Engineer: The target is ribonuclease H from Chlorobium phaeobacteroides, an enzyme that cleaves the RNA of RNA–DNA hybrids. The site spans two helices, nearby strands and loops, and the design is an 85-residue minibinder.

Target: MQKKIIVYTDGACSGNPGKGGWGALLMYGASTREISGYSPATTNNRMELSAAIEALETLKEPCIVHLYSDSSYLVNAINEGWLKRWTANNWKTAAKKSVENIDLWQKILTLIKLHDVTFHKVKGHSDNPYNNRCDELARQAIKNNR

Starting binder: SEPFFDPADAKRLKIIVAAFGAFATNEKNERVKEEAVKLAKRLWDAPGSSKELLREIERELRRISPDPDAVSAEVAAARREYESR

Here is the predicted structure of the unmutated complex.
């Protein structure tokens, strides 16, 4: 029987490009895991994707995952079928340019096939303590890296 | 028990994700993609060093691919992950 995990993720970046950080919170019953990371030259969208990837890569077995993110970029790509269309059209945008962040999207595609993942949009800058904690982790990762 | 790796123990999964992410991008045949998912799950469950995993990924992707010589990007992605810190 697959274990059920609640995941919150968030990314932050001090420019575009600029110093970036990501944070994730994973909950299994009473157990909680917090993870975060830093990237010296990145974008906000790459940090949002990285948070989801790193969170899913902490799972040592196939899980049922409910992932919450305030990133429309991440959530709409999954829930509005953008990612499915990109895989079918050789990763081209409507303007016939290469989709950005293909390297990270490829990892997400693999992870959502290894796990049973549902993505949920949350409102950023809200009273949600789990999303707020992930934002704090992401910003702390930036601050902790000179 | 908790289903989380210690951070240092995730290397094999990262190698698998890199290789099979690239394969899924490049392969259009749905039956072949279904075989690749089964393969990724088997490799994730199997024991072995990360270096042995690299060899197994190359061998198994060449076996299931309709164009065995076209898996070089996938192997390179796995190798980059293996060599990363």
């Amino acid at each position: 029987m697959q274990k059920k995990i609640i995941v919150y993720t968030d990314g932050a970046c001090s420019g575009n490009p600029g110093k970036g950080g990501w944070g994730a919170l994973l909950m299994y019953g009473a157990s909680t895991r917090e993870i975060s990371g830093y990237s010296p030259a990145t974008t906000n969208n790459r940090m949002e994707l990285s948070a989801a990837i790193e969170a899913l890569e902490t799972l040592k077995e196939p899980c049922i995952v409910h992932l919450y993110s305030d990133s429309s970029y991440l959530v709409n790509a999954i829930n509005e079928g953008w990612l499915k269309r990109w895989t079918a059209n050789n990763w081209k945008t409507a303007a016939k340019k290469s989709v950005e962040n293909i390297d990270l999207w490829q990892k997400i595609l693999t992870l959502i096939k290894l796990h049973d993942v549902t993505f949920h949009k949350v409102k950023g800058h809200s009273d949600n303590p789990y999303n707020n904690r992930c934002d704090e982790l992401a910003r702390q990762a930036i601050k902790n890296n000179r | 028990s908790e289903p989380f790796f210690d951070p240092a123990d995730a290397k094999r999964l990262k190698i698998i994700v890199a290789a099979f992410g690239a394969f899924a991008t490049n392969e259009k045949n749905e039956r072949v993609k279904e075989e690749a998912v089964k393969l990724a799950k088997r490799l994730w469950d199997a024991p072995g060093s990360s270096k042995e995993l690299l060899r197994e990924i190359e061998r198994e992707l060449r076996r299931i691919s309709p164009d065995p010589d076209a898996v070089s990007a996938e192997v390179a992605a796995a190798r980059r992950e293996y060599e990363s810190r």

Analyst: Every structure and outcome here is computed, with no measured affinity behind it. Each candidate is compared with the parent, meaning the best design so far.

Engineer: Binder Trp44, in helix 2, rests against target Lys60, Glu61, Pro62, Leu114 and His115. What does W44Y do?

Analyst: Predicted affinity falls sharply, and the binder cannot be placed reliably. That leaves no contacts to interpret, though tyrosine may cover this patch less well than the broad indole.

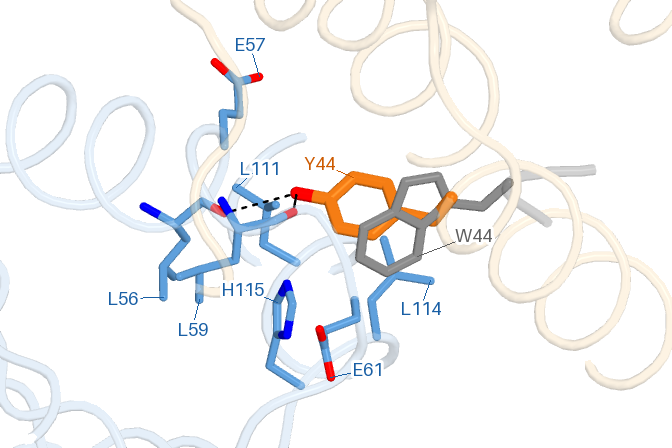
W44Y, with the old side chain gray, the new one orange, and target residues including Glu61, Leu114 and His115 blue. Throughout, dashed lines are the polar contacts of just the one model drawn; some don't hold up in repeat predictions, and the text doesn't count them.

Engineer: What about E2W, P3Q, L13H and W44Y together? Besides the Trp44 contacts, binder Glu2 hydrogen-bonds to target Ser31, Pro3 nestles by target Ile5 and Tyr28, and Leu13 meets target Glu57.

Analyst: The calculation strongly disfavors this candidate, again without a trustworthy pose. W44Y alone could account for that, so the other mutations cannot be judged.

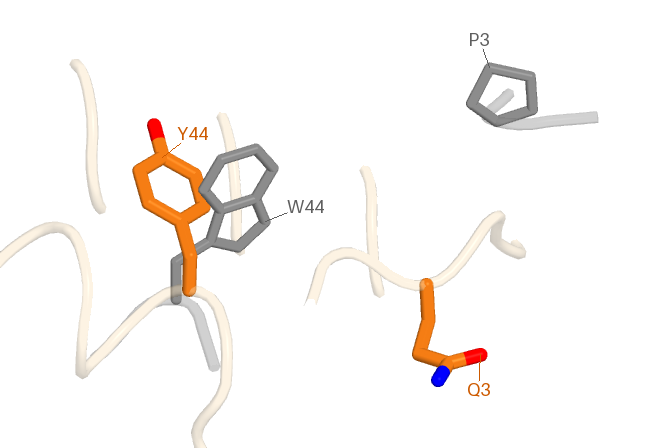
P3Q and W44Y, with the parent laid onto the new pose.

Engineer: And E2S alone? In the binder's opening loop, Glu2 bonds to target Ser31 through its side chain and target Lys60 through its backbone.

Analyst: The modelled interaction gets weaker. Serine keeps the backbone bond but loses target Ser31, probably for lack of reach.

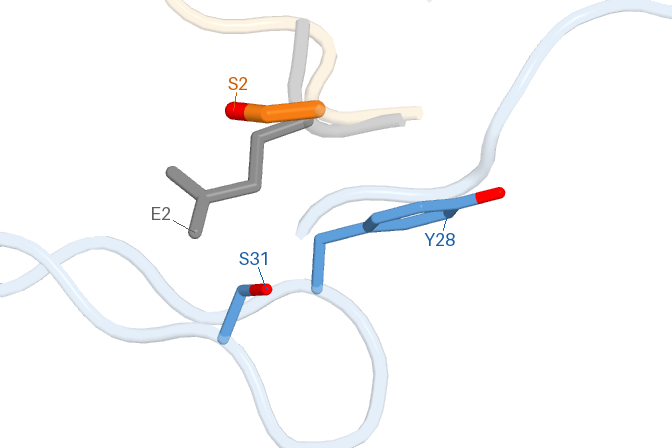
E2S near target Tyr28 and Ser31.

Engineer: Asp6, in the same binder loop, only grazes target Arg33. How does D6E fare?

Analyst: Predicted affinity is essentially unchanged, so the parent stays. Glutamate remains just as peripheral, and a new salt bridge from binder Glu2 to target Arg33 brings no evident benefit.

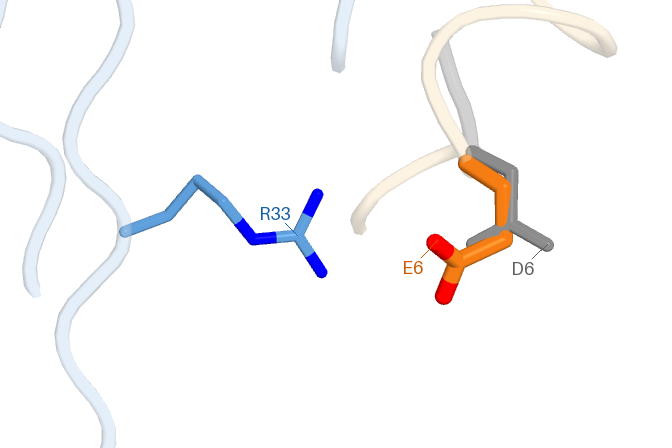
D6E beside target Arg33.

Engineer: Binder Leu13, in helix 1, leans on target Glu57. What happens with L13K?

Analyst: Predicted affinity rises, and this becomes the parent. Lys13 lies against target Lys60, while binder Trp44 gains a hydrogen bond to the backbone of target Leu59. Two lysines offer no charge attraction, so the benefit may come from the adjustment around the tryptophan.

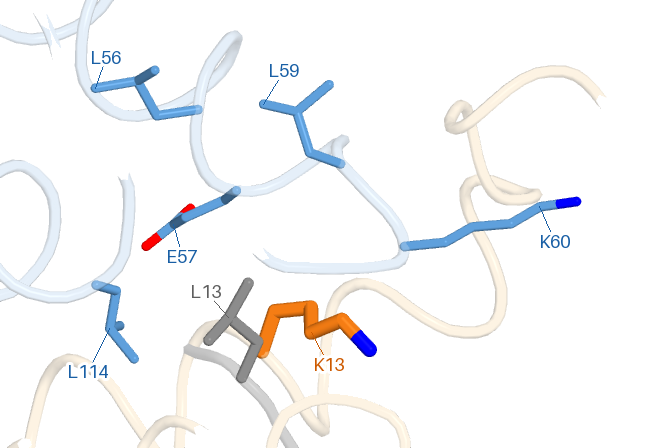
L13K with target Glu57, Leu59 and Lys60.

Engineer: Binder Phe4 lies across the target's strands, touching Leu26, Met27, Tyr28 and Ser31 through Arg33. What about F4Y?

Analyst: It is expected to reduce affinity. Tyrosine instead contacts target Lys3 and Tyr28, with a backbone bond to target Lys60, and binder Glu2 loses target Ser31. The hydroxyl seems to suit the original seat poorly, shifting the loop.

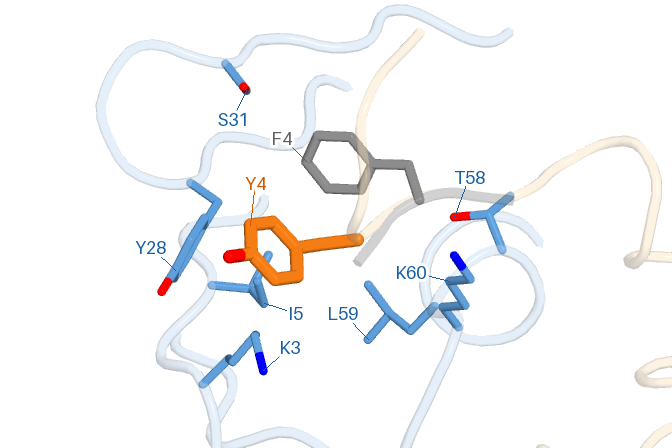
F4Y with target Lys3, Tyr28 and Lys60.

Engineer: Val17, in binder helix 1, sits among target Glu57, Lys107 and Leu111. What does V17Y give?

Analyst: A much weaker modelled interaction. Tyrosine reaches target Leu114 and bonds to the backbone of target Leu56, but binder Lys13 and Trp44 lose contacts. The ring is probably too bulky here, and a new hydrogen bond need not repay disturbed neighbors.

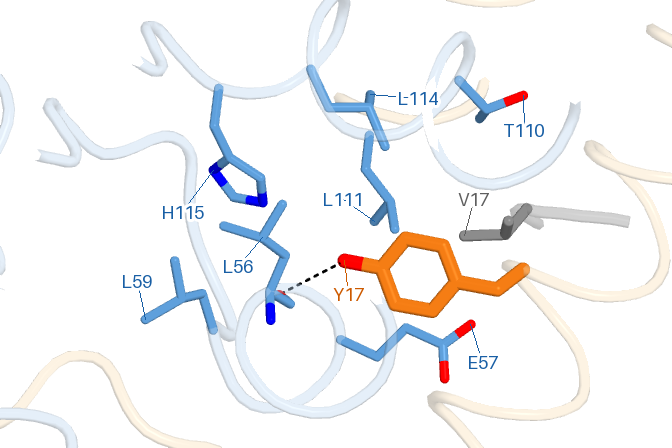
V17Y among target Leu56, Glu57, Leu111 and Leu114.

Engineer: Binder Trp44 now touches target Glu57, Glu61, Leu111, Leu114 and His115, and bonds to the target's Leu59 backbone. How about W44F?

Analyst: Predicted affinity decreases. Phenylalanine stays on the patch but loses target Glu57, Leu111 and the hydrogen bond. Together with the tyrosine result, this suggests that both the indole's size and its NH position matter.

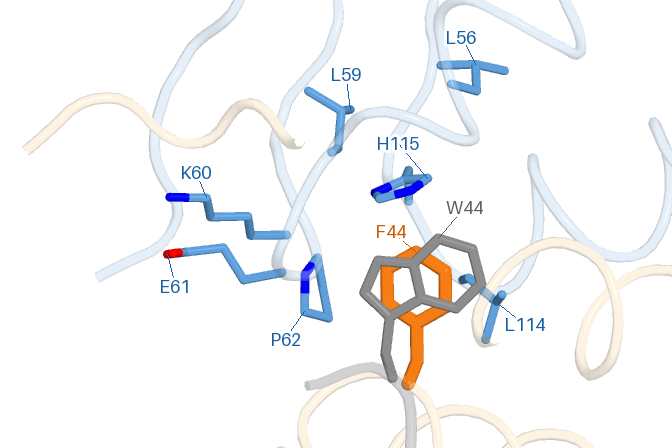
W44F against target Glu61, Pro62, Leu114 and His115.

Engineer: Consider P3V, A10K and G21T. Binder Pro3 touches target Lys3, Ile5, Tyr28 and Cys63. In binder helix 1, Ala10 has no lasting partner, and the Gly21 backbone bonds to target Thr110.

Analyst: Predicted affinity increases greatly, and all three carry forward. Val3 keeps most of proline's contacts. Lys10 forms a salt bridge with target Glu54, while Thr21 bonds to target Thr110 and fits against target Gln106 and Lys107. Charge pairing and fuller packing plausibly both help, but the credit cannot be divided. Binder Glu2 also lets go of target Ser31.

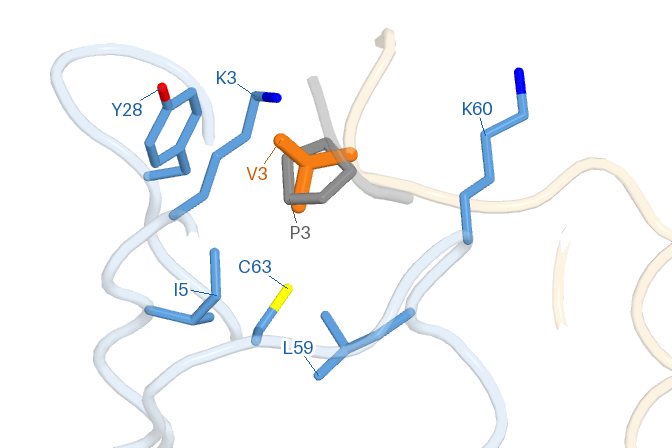
P3V near target Lys3, Ile5 and Tyr28.

Engineer: What if T21Q replaces that threonine beside target Gln106, Lys107 and Thr110?

Analyst: The modelled interaction gets far weaker. Glutamine bonds to target Gln106 but gives up the other partners. A short, branched side chain with a hydroxyl apparently fits this helix surface better.

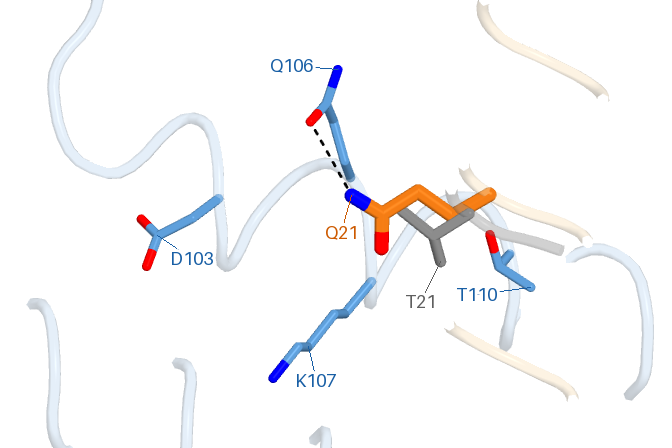
T21Q with target Gln106, Lys107 and Thr110.

Engineer: How do F5S, V17I and V37R do together? Binder Phe5 touches target Thr58 and shares a backbone bond with it. Val17 meets target Glu57, Lys107 and Leu111, and Val37, in binder helix 2, meets target Lys113.

Analyst: The calculation disfavors them. Serine adds hydrogen bonds to target Arg33 and Thr58, isoleucine adds contact with target Thr110, and arginine stays against target Lys113. Those contacts do not explain the decline, though repulsion between arginine and lysine is possible.

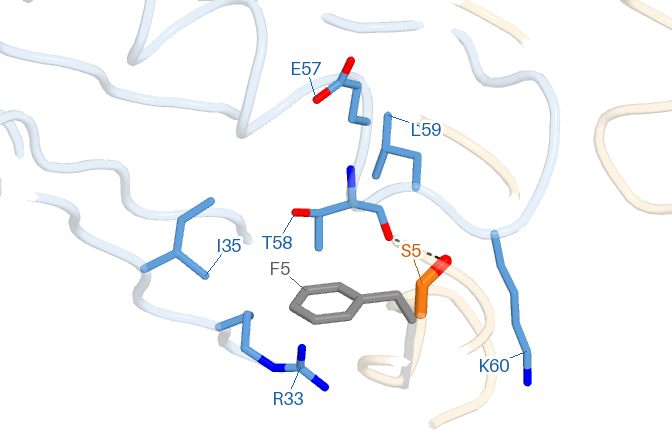
F5S near target Arg33 and Thr58.

Engineer: Thr25, in binder helix 1, hydrogen-bonds to target Gln106. What does T25Q do?

Analyst: Predicted affinity falls. Glutamine keeps that bond, but distant binder Val3 loses target Lys3, Ile5 and its backbone bond to target Lys60. The cost may lie in that loop, although the local contacts do not show why it moves.

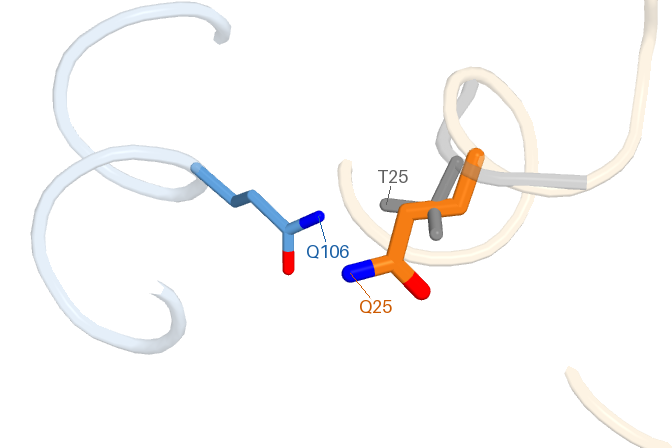
T25Q beside target Gln106.

Engineer: And F5A, at the binder phenylalanine lying against target Thr58?

Analyst: The modelled interaction gets stronger, making this the parent. Alanine retains the Thr58 contacts and adds a backbone bond to target Arg33, while binder Phe4 gains target Thr32 and Thr58. Removing the ring may let the loop settle closer. Serine allows similar contacts, so its companion mutations or its polarity may explain that earlier result.

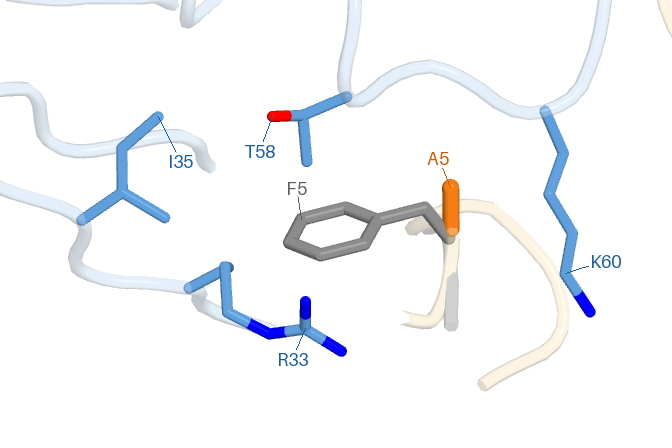
F5A with target Arg33, Ile35, Thr58 and Lys60.

Engineer: In this parent, binder Thr25 simply rests against target Gln106. How does T25Q fare here?

Analyst: Predicted affinity holds about level, so threonine stays. Glutamine gains a bond to target Gln106, perhaps offset by binder Thr21 losing target Lys107 and binder Phe4 losing target Thr58. A mutation's effect can depend on its parent.

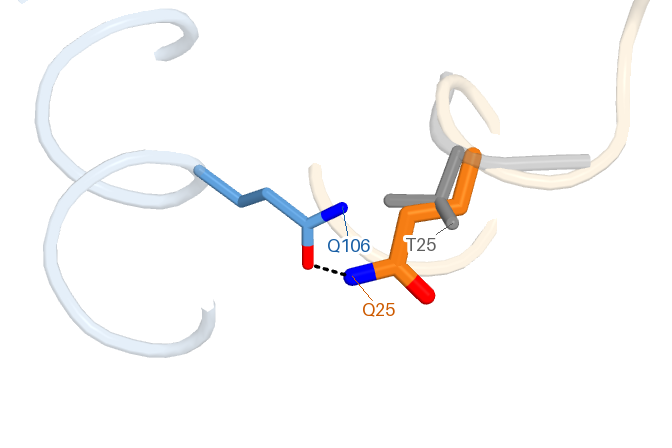
T25Q and target Gln106.

Engineer: What about E2S, K10L and T25E? Binder Glu2 now only skims the target. Lys10 has its salt bridge to target Glu54 and a hydrogen bond to target Thr58, and Thr25 touches target Gln106.

Analyst: The calculation shows no real preference, and the parent is kept. Leucine touches only target Glu57, serine stays peripheral, and glutamate still meets target Gln106. A new salt bridge from binder Asp9 to target Lys60 may compensate for the lysine's lost bonds.

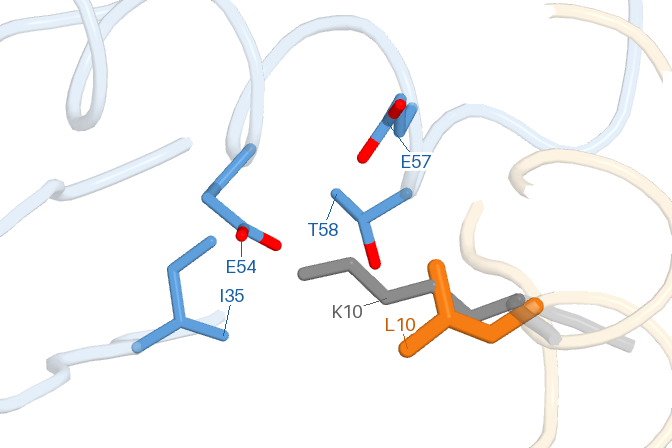
K10L near target Glu54, Glu57 and Thr58.

Engineer: And E2S, D9E, D45S and E74A? Binder Glu2, Asp9 in helix 1 and Asp45 in helix 2 each brush target Lys60, while binder Glu74, in helix 4, has no stable target contact.

Analyst: This combination is expected to enhance affinity and is carried forward. Glu9 forms a salt bridge with target Lys60, while the other new residues make little or no contact. Glutamate's longer reach is a plausible cause, though no candidate isolates it. E2S may be tolerated now because the bond to target Ser31 is already gone.

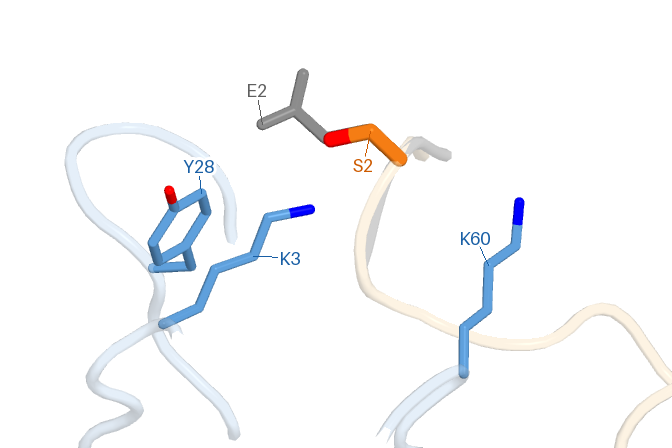
E2S with target Lys3, Tyr28 and Lys60.

Engineer: Which design ranks highest overall?

Analyst: That one, with predicted affinity far above the start. It carries E2S, P3V, F5A, D9E, A10K, L13K, G21T, D45S and E74A.

Final binder: SSVFADPAEKKRKKIIVAAFTAFATNEKNERVKEEAVKLAKRLWSAPGSSKELLREIERELRRISPDPDAVSAAVAAARREYESR

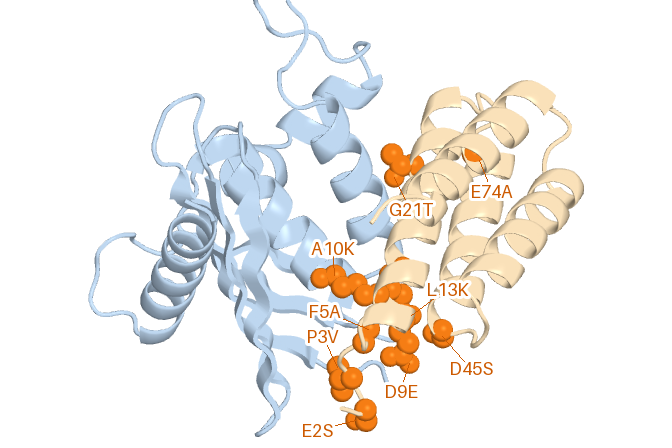
The final complex, with the target pale blue, the binder pale orange, and side chains that differ from the start as orange spheres.

Engineer: What does this target want from a binder?

Analyst: The predictions favor two aromatic anchors on the binder: Trp44 against target Leu111, Leu114 and His115, and Phe4 across the strands. Beside Phe4, they favor a small Ala5 whose backbone bonds to target Arg33 and Thr58. Along binder helix 1, they favor compact Val17 and Thr21, plus lysine at position 13. Complementary charges line the site, with binder Lys10 and Lys14 facing target Glu54 and Glu57, and binder Glu9 facing target Lys60, though their individual worth is less certain.

The calculation disfavors smaller rings at binder position 44, tyrosine at 4 or 17, and glutamine at 21. In those places, preserving the fit appears to matter more than offering a new hydrogen bond.